Mutating an antibody Fv against a TldD/PmbA family protein

The surface covered by the antibody was made of two helical stretches and their neighbouring loops, on a TldD/PmbA family protein from Hyphomicrobiales. The sequence shown may be a single domain of that protein.

Target: MDADRIVALVTAAGIELTDRRRSAKGDGWSLSFSNGTTVEVGDDGSARIAGKGARAVATLLDLPAASRGT

Starting Fv: VH: EVQLQQSGPGLVKPSQTLSLTCAISGDSSSSIVSLWNWIRQSPSRGLEWLGRTLSKSSLVNDYAVSVKSRITINPDTSKNQFSLQLNSVTPEDTAVYYCARKQILLDSDDTQSGLDVWGQGTMVTVSS VL: QAVVTQPASVSGSPGQSITISCTGTSSDVRYTNYISWYQQHPGKAPKLIIYEDSKRPSGISYRFSGSKSGNTASLTISGLQAEDEANYYCSSSGPGISFGGGTKVTVL

Structure prediction before any mutation:
């Protein structure tokens, strides 16, 4: 799972991307969305989802129902 | 209340393209995301998921590996429909084909992640 | 893609409880994937009866209950009735959807 695919899936569901930045450690991307969800996606394909609406976004992305970052 | 109505030919010759359409009625909430799926069922393979699309873009389609090279699912939001095309069919593609909805509630912890609405089914026979 | 397995058939008498198992074989995200259950009568489309392992959609009888432990999910039908005679399928979400082979329930 990479940042481009995450942005494509979430925005296709009608949730707007509000910010995309390289992570502070430089090893991934920090994505912010209009529903209050944040996604930290590593260059290794790992993903952590937090914030409001994180469960719906995790379901949309086919991630486990209980993400550790939520 | 959402209903799915399928249409398309029930007989297709080998090497041709199977084309089906699923018409959607009653769906309208902006707080709900719908994933539109195609599934088929045969005695030899049972229920087999083929692929899905979001109502807004075919660029985010997911397809089963077994058919990925031959399948296309297209949303048509102007007609409130989505379609299945399966190219280069063989008799092994003979099955009952279903369209089905998976719904995600954006503002709830209850995402309703199952296939909650199904079309009536279309028997497709691939034969010379 | 992971395979989920079900028994081919289960039978019970009216009023009894029966349980159908659904066991995954994958060692990755399958342990946390949601399980759904579908009922299918002959000539009809499948009908969702359980989602997210144990939740019932509106209009589904409380006689249907679902649970999951480890990589095995269970559907229990209590107070078995003639109209429960059907095929039952589990499904596991993941990359796509994986269906079990189905279980024919016979009411004796």
């Amino acid at each position: 799972m990479d940042a481009d695919r995450i942005v494509a899936l979430v925005t296709a569901a009608g949730i707007e991307l509000t910010d995309r930045r390289r992570s502070a450690k430089g090893d991934g991307w920090s994505l912010s969305f209009s529903n209050g969800t944040t996604v930290e996606v590593g260059d290794d394909g790992s993903a952590r989802i937090a914030g409001k609406g994180a469960r719906a976004v995790a379901t949309l992305l086919d991630l486990p129902a209980a993400s550790r970052g939520t | 209340e959402v209903q799915l109505q399928q249409s398309g030919p029930g007989l297709v010759k080998p090497s041709q393209t199977l084309s089906l359409t699923c018409a959607i009625s009653g769906d309208s909430s902006s707080s709900i995301v719908s994933l539109w799926n195609w599934i088929r069922q045969s005695p030899s393979r049972g229920l087999e998921w083929l692929g899905r699309t979001l109502s807004k873009s075919s660029l985010v389609n997911d397809y089963a590996v077994s058919v990925k090279s031959r399948i296309t699912i297209n949303p048509d939001t102007s007609k409130n429909q989505f379609s299945l095309q399966l190219n280069s069919v063989t008799p092994e593609d003979t099955a009952v084909y279903y369209c089905a909805r998976k719904q995600i509630l954006l503002d709830s912890d209850d995402t309703q992640s199952g296939l909650d609405v199904w079309g009536q089914g279309t028997m497709v026979t691939v034969s010379s | 893609q992971a395979v989920v397995t079900q028994p081919a058939s289960v039978s019970g008498s009216p009023g009894q409880s029966i349980t159908i198992s659904c066991t995954g074989t994958s060692s990755d995200v399958r342990y946390t994937n949601y399980i759904s259950w579908y009922q299918q009568h002959p000539g009809k489309a499948p009908k969702l009866i359980i989602y997210e392992d144990s939740k019932r959609p509106s209009g589904i009888s409380y006689r249907f209950s679902g649970s999951k432990s480890g990589n095995t999910a269970s559907l229990t039908i209590s107070g078995l009735q003639a109209e429960d005679e059907a095929n039952y399928y589990c499904s596991s979400s993941g990359p796509g959807i994986s269906f079990g082979g189905g279980t024919k329930v016979t009411v004796l």

All structures and binding effects here were predicted by computation, and none should be taken as an experimental result. Residues are numbered sequentially along each chain. Each candidate was made from the running best and compared with it, beginning with the starting Fv, which could not be placed reliably on the target.

VH Ser113Val, in CDR-H3, gave a predicted loss. It replaced a small hydroxyl side chain with a branched hydrophobic one, but neither version docked reliably, so no contact explained the result.

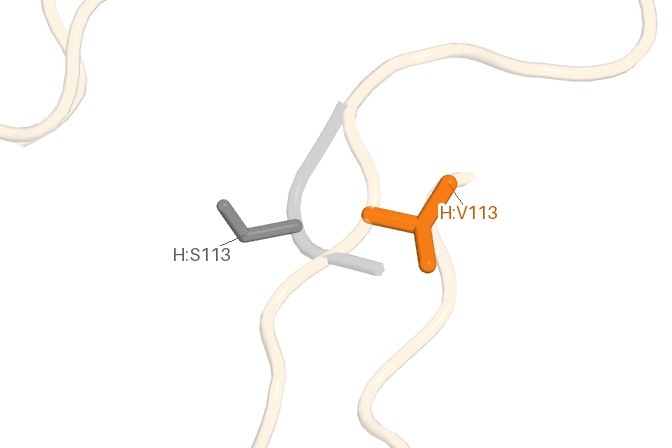
VH Ser113Val, with the old binder laid onto the new pose and no target residue close enough to draw; close-ups show old side chains in gray, new ones in orange and target residues in blue. The close-ups each come from a single predicted structure, whose polar contacts are dashed; the text counts only contacts that most of the models share.

VL Tyr34Trp/Pro95Asn left predicted binding about the same. The larger ring in CDR-L1 grazed target Arg55, Leu63 and Arg68, and the asparagine in CDR-L3 brushed target Asp62. Such glancing contacts apparently added little.

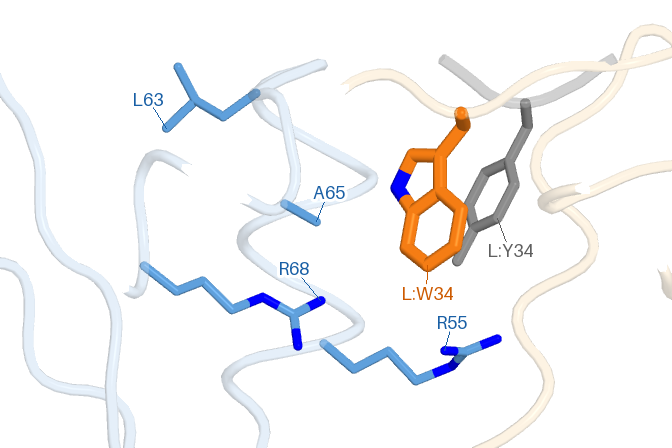
VL Tyr34Trp with target Arg55, Leu63, Ala65 and Arg68.

VH Leu54Phe also made no appreciable predicted difference. An aromatic ring in CDR-H2 offered more hydrophobic surface than leucine, but the antibody's placement stayed uncertain.

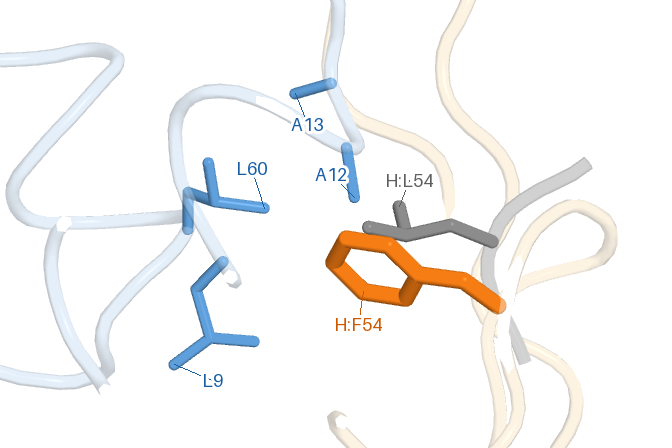
VH Leu54Phe with target Leu9, Ala12, Ala13 and Leu60.

With VH Val33Thr/Lys56Trp/Leu106Asp, the Fv was expected to be a weaker binder. CDR-H1 and CDR-H3 became more polar, while CDR-H2 traded a charge for a bulky ring. Without a dependable pose, the cause remained unclear.

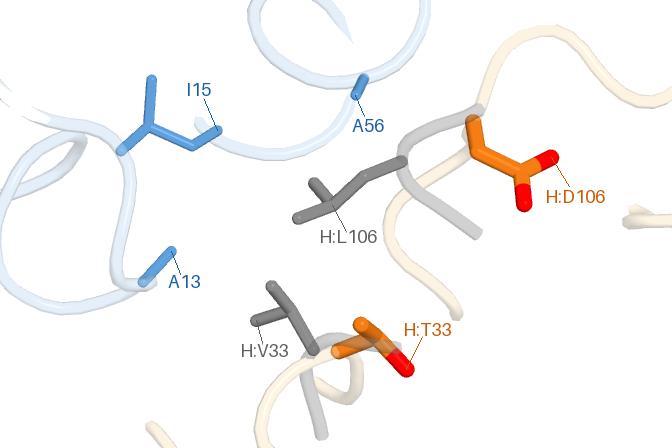
VH Leu106Asp and Val33Thr with target Ala13, Ile15 and Ala56.

VH Arg52Phe/Leu54Tyr/Thr111Met brought a predicted loss. Two aromatics in CDR-H2 and a methionine in CDR-H3 did not settle the pose, leaving no contacts to interpret. The starting Fv remained the running best.

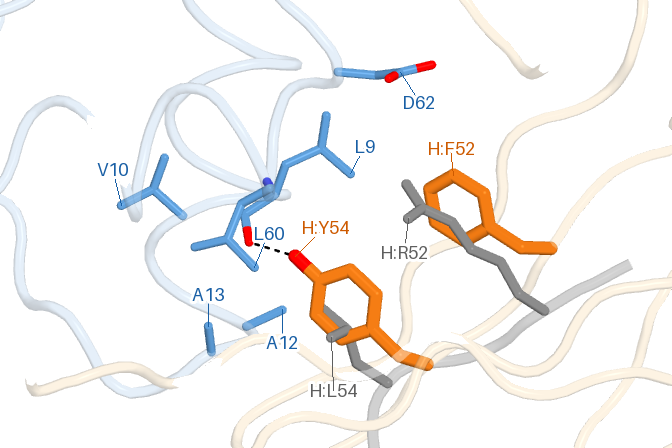
VH Leu54Tyr and Arg52Phe with target Leu9, Val10, Ala12, Ala13, Leu60 and Asp62.

VH Leu54Phe/Thr111Gln/Ser113Asp was expected to be a stronger binder and became the running best. A defined pose emerged, with VH Phe54 resting on target Leu9, Ala12 and Leu60, a hydrophobic patch suited to its ring. VH Gln111 lay along target Arg55, Ala56 and Thr59. VH Asp113 met target Thr59 and formed a salt bridge with target Arg68, though it sat near the like-charged target Asp62. Since phenylalanine alone had changed little, one or both CDR-H3 mutations probably mattered.

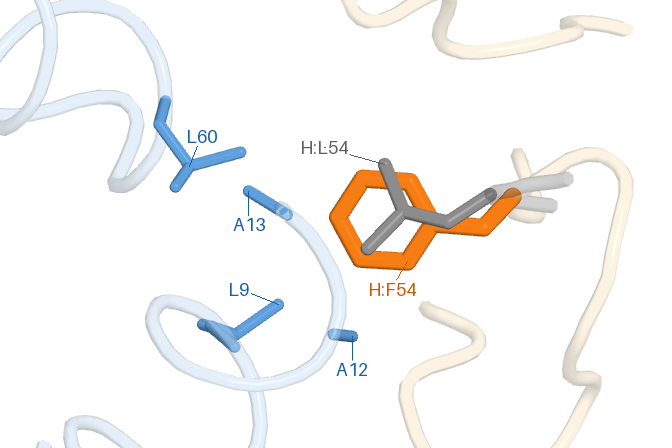
VH Leu54Phe with target Leu9, Ala12, Ala13 and Leu60.

VH Arg52Ile/VL Asn33Asp produced a predicted loss, and the pose became uncertain. VH Arg52 had formed a salt bridge with target Asp62, despite lying near target Arg5, whereas VL Asn33 had only skimmed target Pro64. Removing the bridge was the likelier cause, although the mutations were not separated.

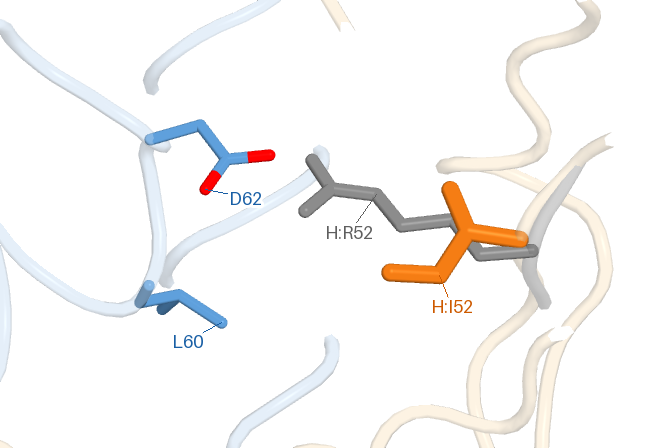
VH Arg52Ile, laid onto the earlier design's pose, with target Leu60 and Asp62.

For VH Leu35Arg/VL Tyr34Glu, predicted binding was essentially unchanged. VH Leu35, in CDR-H1, had just reached target Leu60; the arginine instead lay near the like-charged target Arg5. VL Tyr34 had rested against target Ala65 and Arg68, while glutamate kept only slight contact with the alanine. Elsewhere, VL Arg30 gained contact with target Gly45, and VH Asp113 lost its salt bridge. These effects may have offset one another, and neither mutation was kept.

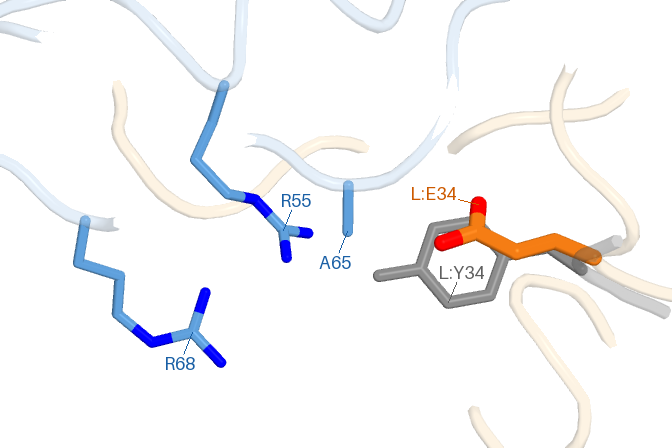
VL Tyr34Glu with target Arg55, Ala65 and Arg68.

A predicted loss followed VH Gln111Thr/Gln112Leu/Asp113Ser, which restored two starting residues in CDR-H3 and changed a glutamine that had no steady target contact. The pose was no longer dependable. Shortening VH 111 and neutralizing VH 113 plausibly gave up the fit along the target helix and the bridge to target Arg68.

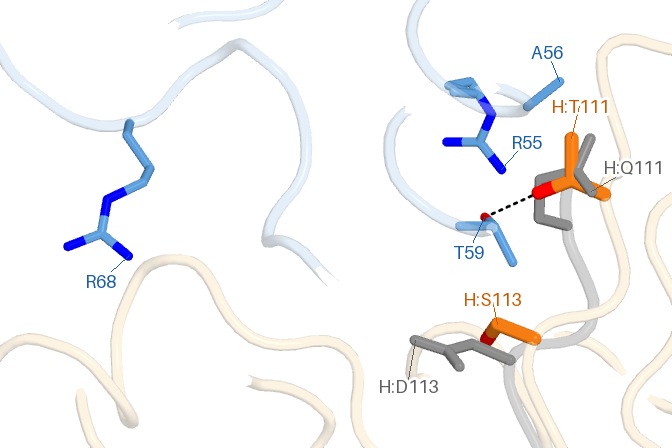
VH Gln111Thr and Asp113Ser with target Arg55, Ala56, Thr59 and Arg68.

VH Arg52Tyr/Ile104Ser/VL Gly96Arg was expected to be a much weaker binder, and it did not dock reliably. Tyrosine could not replace the VH Arg52 salt bridge. Serine removed the hydrophobic bulk that VH Ile104, in CDR-H3, had set against target Ala56, Thr59 and Leu60. Arginine added a long side chain in CDR-L3 where glycine had grazed target Asp62. Any of these could have contributed.

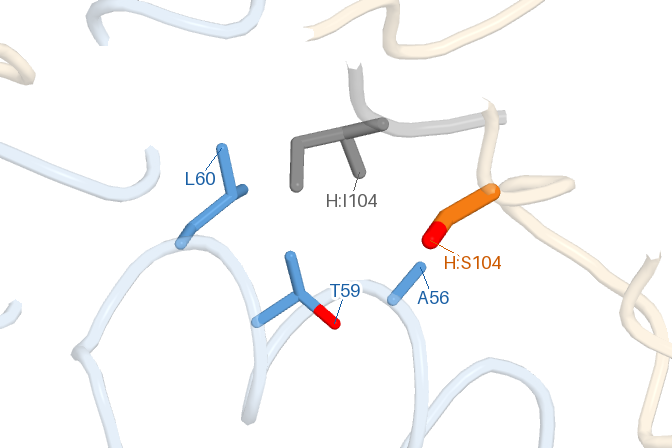
VH Ile104Ser with target Ala56, Thr59 and Leu60.

VH Asn61Tyr/Lys102Asn/Gln111Met caused a large predicted loss and left the pose unresolved. VH Lys102, in CDR-H3, had hydrogen-bonded to the backbone of target Thr59 and formed a salt bridge with target Asp62; asparagine lacked both its reach and its charge. Methionine removed the amide of VH Gln111, and tyrosine enlarged a CDR-H2 residue that had only brushed target Arg5. The lysine was a plausible culprit but was not changed alone.

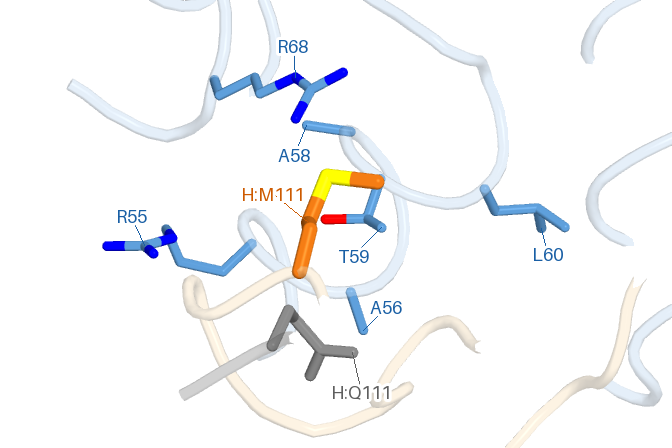
VH Gln111Met, laid onto the earlier design's pose, with target Arg55, Ala56, Ala58, Thr59, Leu60 and Arg68.

VH Leu35Lys gave a predicted gain and was carried forward. Where leucine had made marginal contact, lysine lay against target Leu60 and Asp62, hydrogen-bonded to the Leu60 backbone and formed a salt bridge with Asp62. Its slender chain and terminal amine seemed to suit a spot where arginine had made no such bonds. VH Lys102 also settled against target Thr59, and VH Asp113 was no longer close to target Asp62, although VL Tyr34 lost contact with target Arg68.

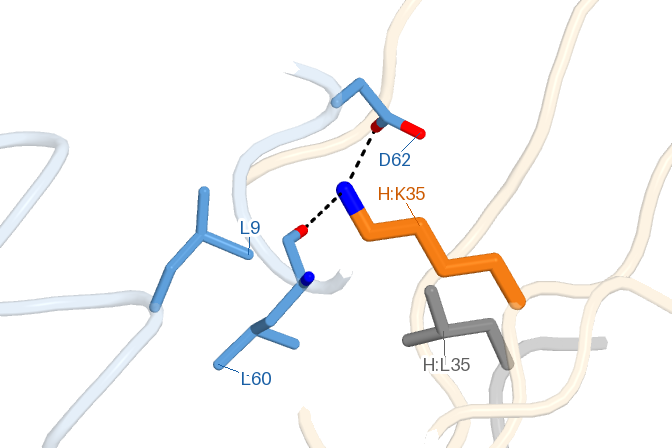
VH Leu35Lys with target Leu9, Leu60 and Asp62.

The candidate carrying VH Lys102Arg/VL Gly94Arg was expected to be a far weaker binder. VH Arg102 kept the salt bridge to target Asp62 but lost both the backbone hydrogen bond and the packing at target Thr59, suggesting that charge alone was insufficient there. In CDR-L3, VL Gly94 had grazed target Asp62, and arginine added only light contact with target Leu63 and Pro64. Its bulk may have shared the blame.

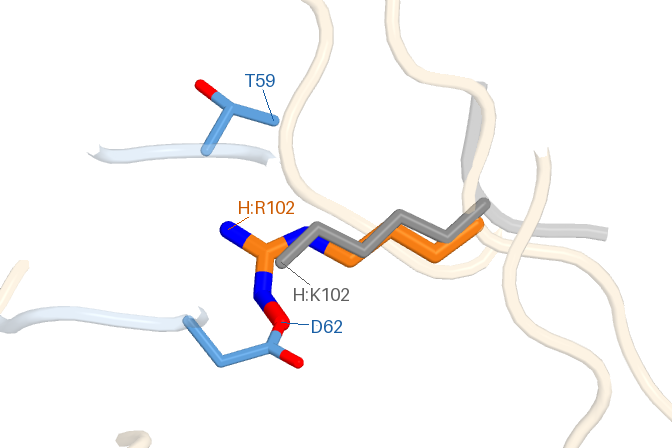
VH Lys102Arg with target Thr59 and Asp62.

VH Lys35Gly led to a large predicted loss. Removing the side chain eliminated its bonds and packing at target Leu60 and Asp62, and the pose became unreliable. Leucine had supported a pose without those bonds, so glycine may also have left a cavity or loosened CDR-H1.

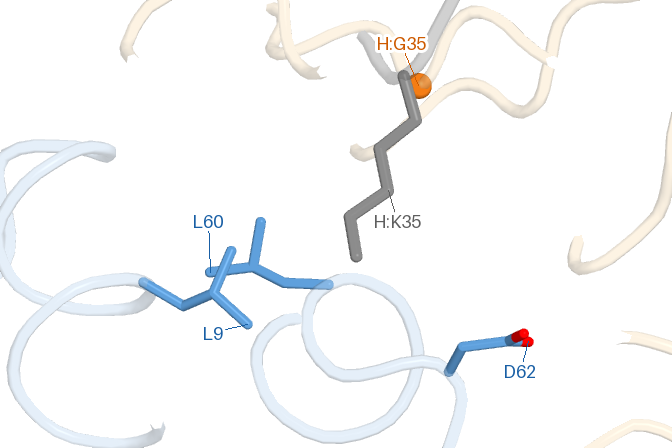
VH Lys35Gly with target Leu9, Leu60 and Asp62.

VH Phe54His/Lys102Arg/Gln111Thr was likewise a large predicted loss, with no dependable placement. Histidine offered a smaller, more polar ring to target Leu9, Ala12, Ala13 and Leu60. Arginine again replaced the lysine bonded to target Thr59 and Asp62. Threonine shortened VH Gln111, which had lain along the helix and hydrogen-bonded through its own backbone to target Arg55. Their separate costs could not be distinguished.

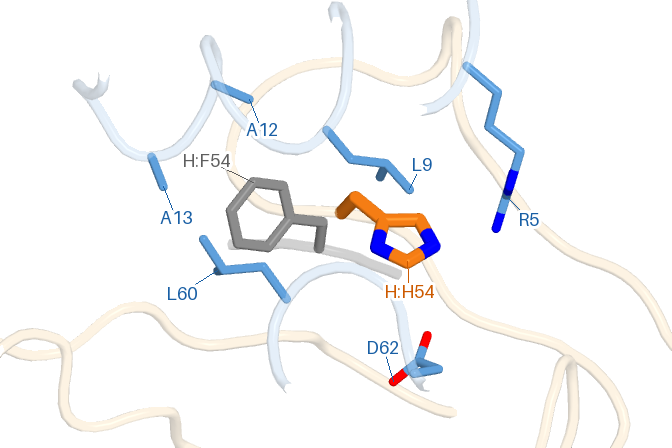
VH Phe54His with target Arg5, Leu9, Ala12, Ala13, Leu60 and Asp62.

VH Asn61Phe was expected to be a weaker binder. Asparagine had skimmed target Arg5, whereas phenylalanine hydrogen-bonded to it through the antibody backbone. That contact did not explain the loss, though the ring itself found no packing partner on the target.

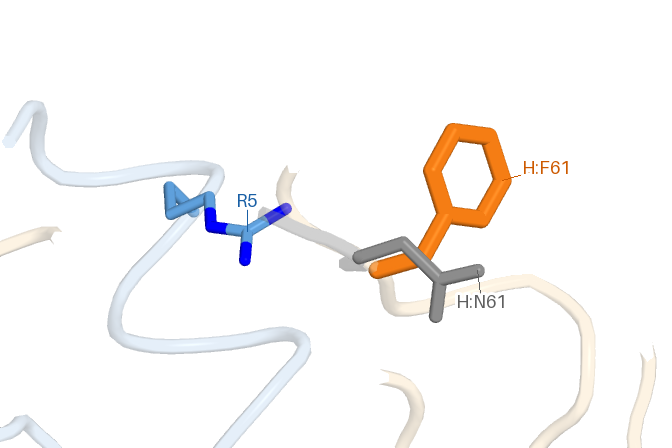
VH Asn61Phe with target Arg5.

VH Gln112Ile/VL Thr32Tyr yielded a predicted gain and became the running best. Neither glutamine nor isoleucine at VH 112 touched the target steadily, and tyrosine in CDR-L1 gave up threonine's contact with target Ala66. The contacts did not account for the improvement; an effect on loop shape was possible.

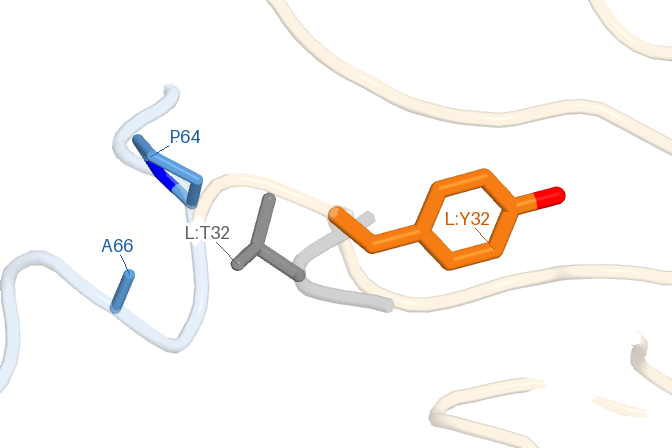
VL Thr32Tyr with target Pro64 and Ala66.

That candidate was the overall best, carrying VH Leu35Lys/Leu54Phe/Thr111Gln/Gln112Ile/Ser113Asp and VL Thr32Tyr. It was expected to be a much stronger binder than the starting Fv, with moderate confidence in the modelled interface.

Final Fv: VH: EVQLQQSGPGLVKPSQTLSLTCAISGDSSSSIVSKWNWIRQSPSRGLEWLGRTFSKSSLVNDYAVSVKSRITINPDTSKNQFSLQLNSVTPEDTAVYYCARKQILLDSDDQIDGLDVWGQGTMVTVSS VL: QAVVTQPASVSGSPGQSITISCTGTSSDVRYYNYISWYQQHPGKAPKLIIYEDSKRPSGISYRFSGSKSGNTASLTISGLQAEDEANYYCSSSGPGISFGGGTKVTVL

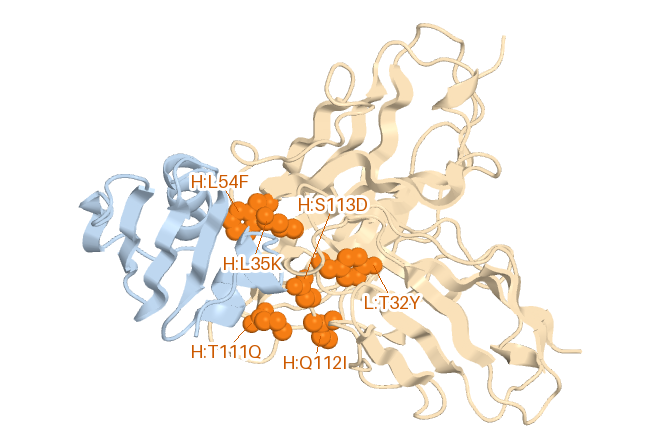
The whole final complex, with the target in pale blue, the binder in pale orange and side chains that differ from the start as orange spheres.

The predictions favored positive charges around target Asp62, supplied by VH Lys35, Arg52 and Lys102, with the lysines also reaching the target backbone at Leu60 and Thr59. They favored hydrophobic cover beside that cluster: VH Phe54 on target Leu9, Ala12, Ala13 and Leu60, and VH Ile104 on target Ala56, Thr59 and Leu60. VH Gln111 suited the helix at target Arg55, while VH Asp113 belonged to a favorable combination but was not among the final contacts. At the edges, VH Val60 covered target Ala8 and Leu9, and acidic VH Asp62 and VL Glu52 paired with target Arg5 and Arg55, respectively, though none of these three was varied.

The predictions argued against glycine at VH 35 and an aromatic at VH 61. On the less direct evidence of combined mutations, they also disfavored removing the charge at VH 52, replacing VH Lys102 even with arginine, making VH 54 or 104 smaller and more polar, exchanging VH Gln111 for threonine or methionine, and putting arginine in place of the CDR-L3 glycines.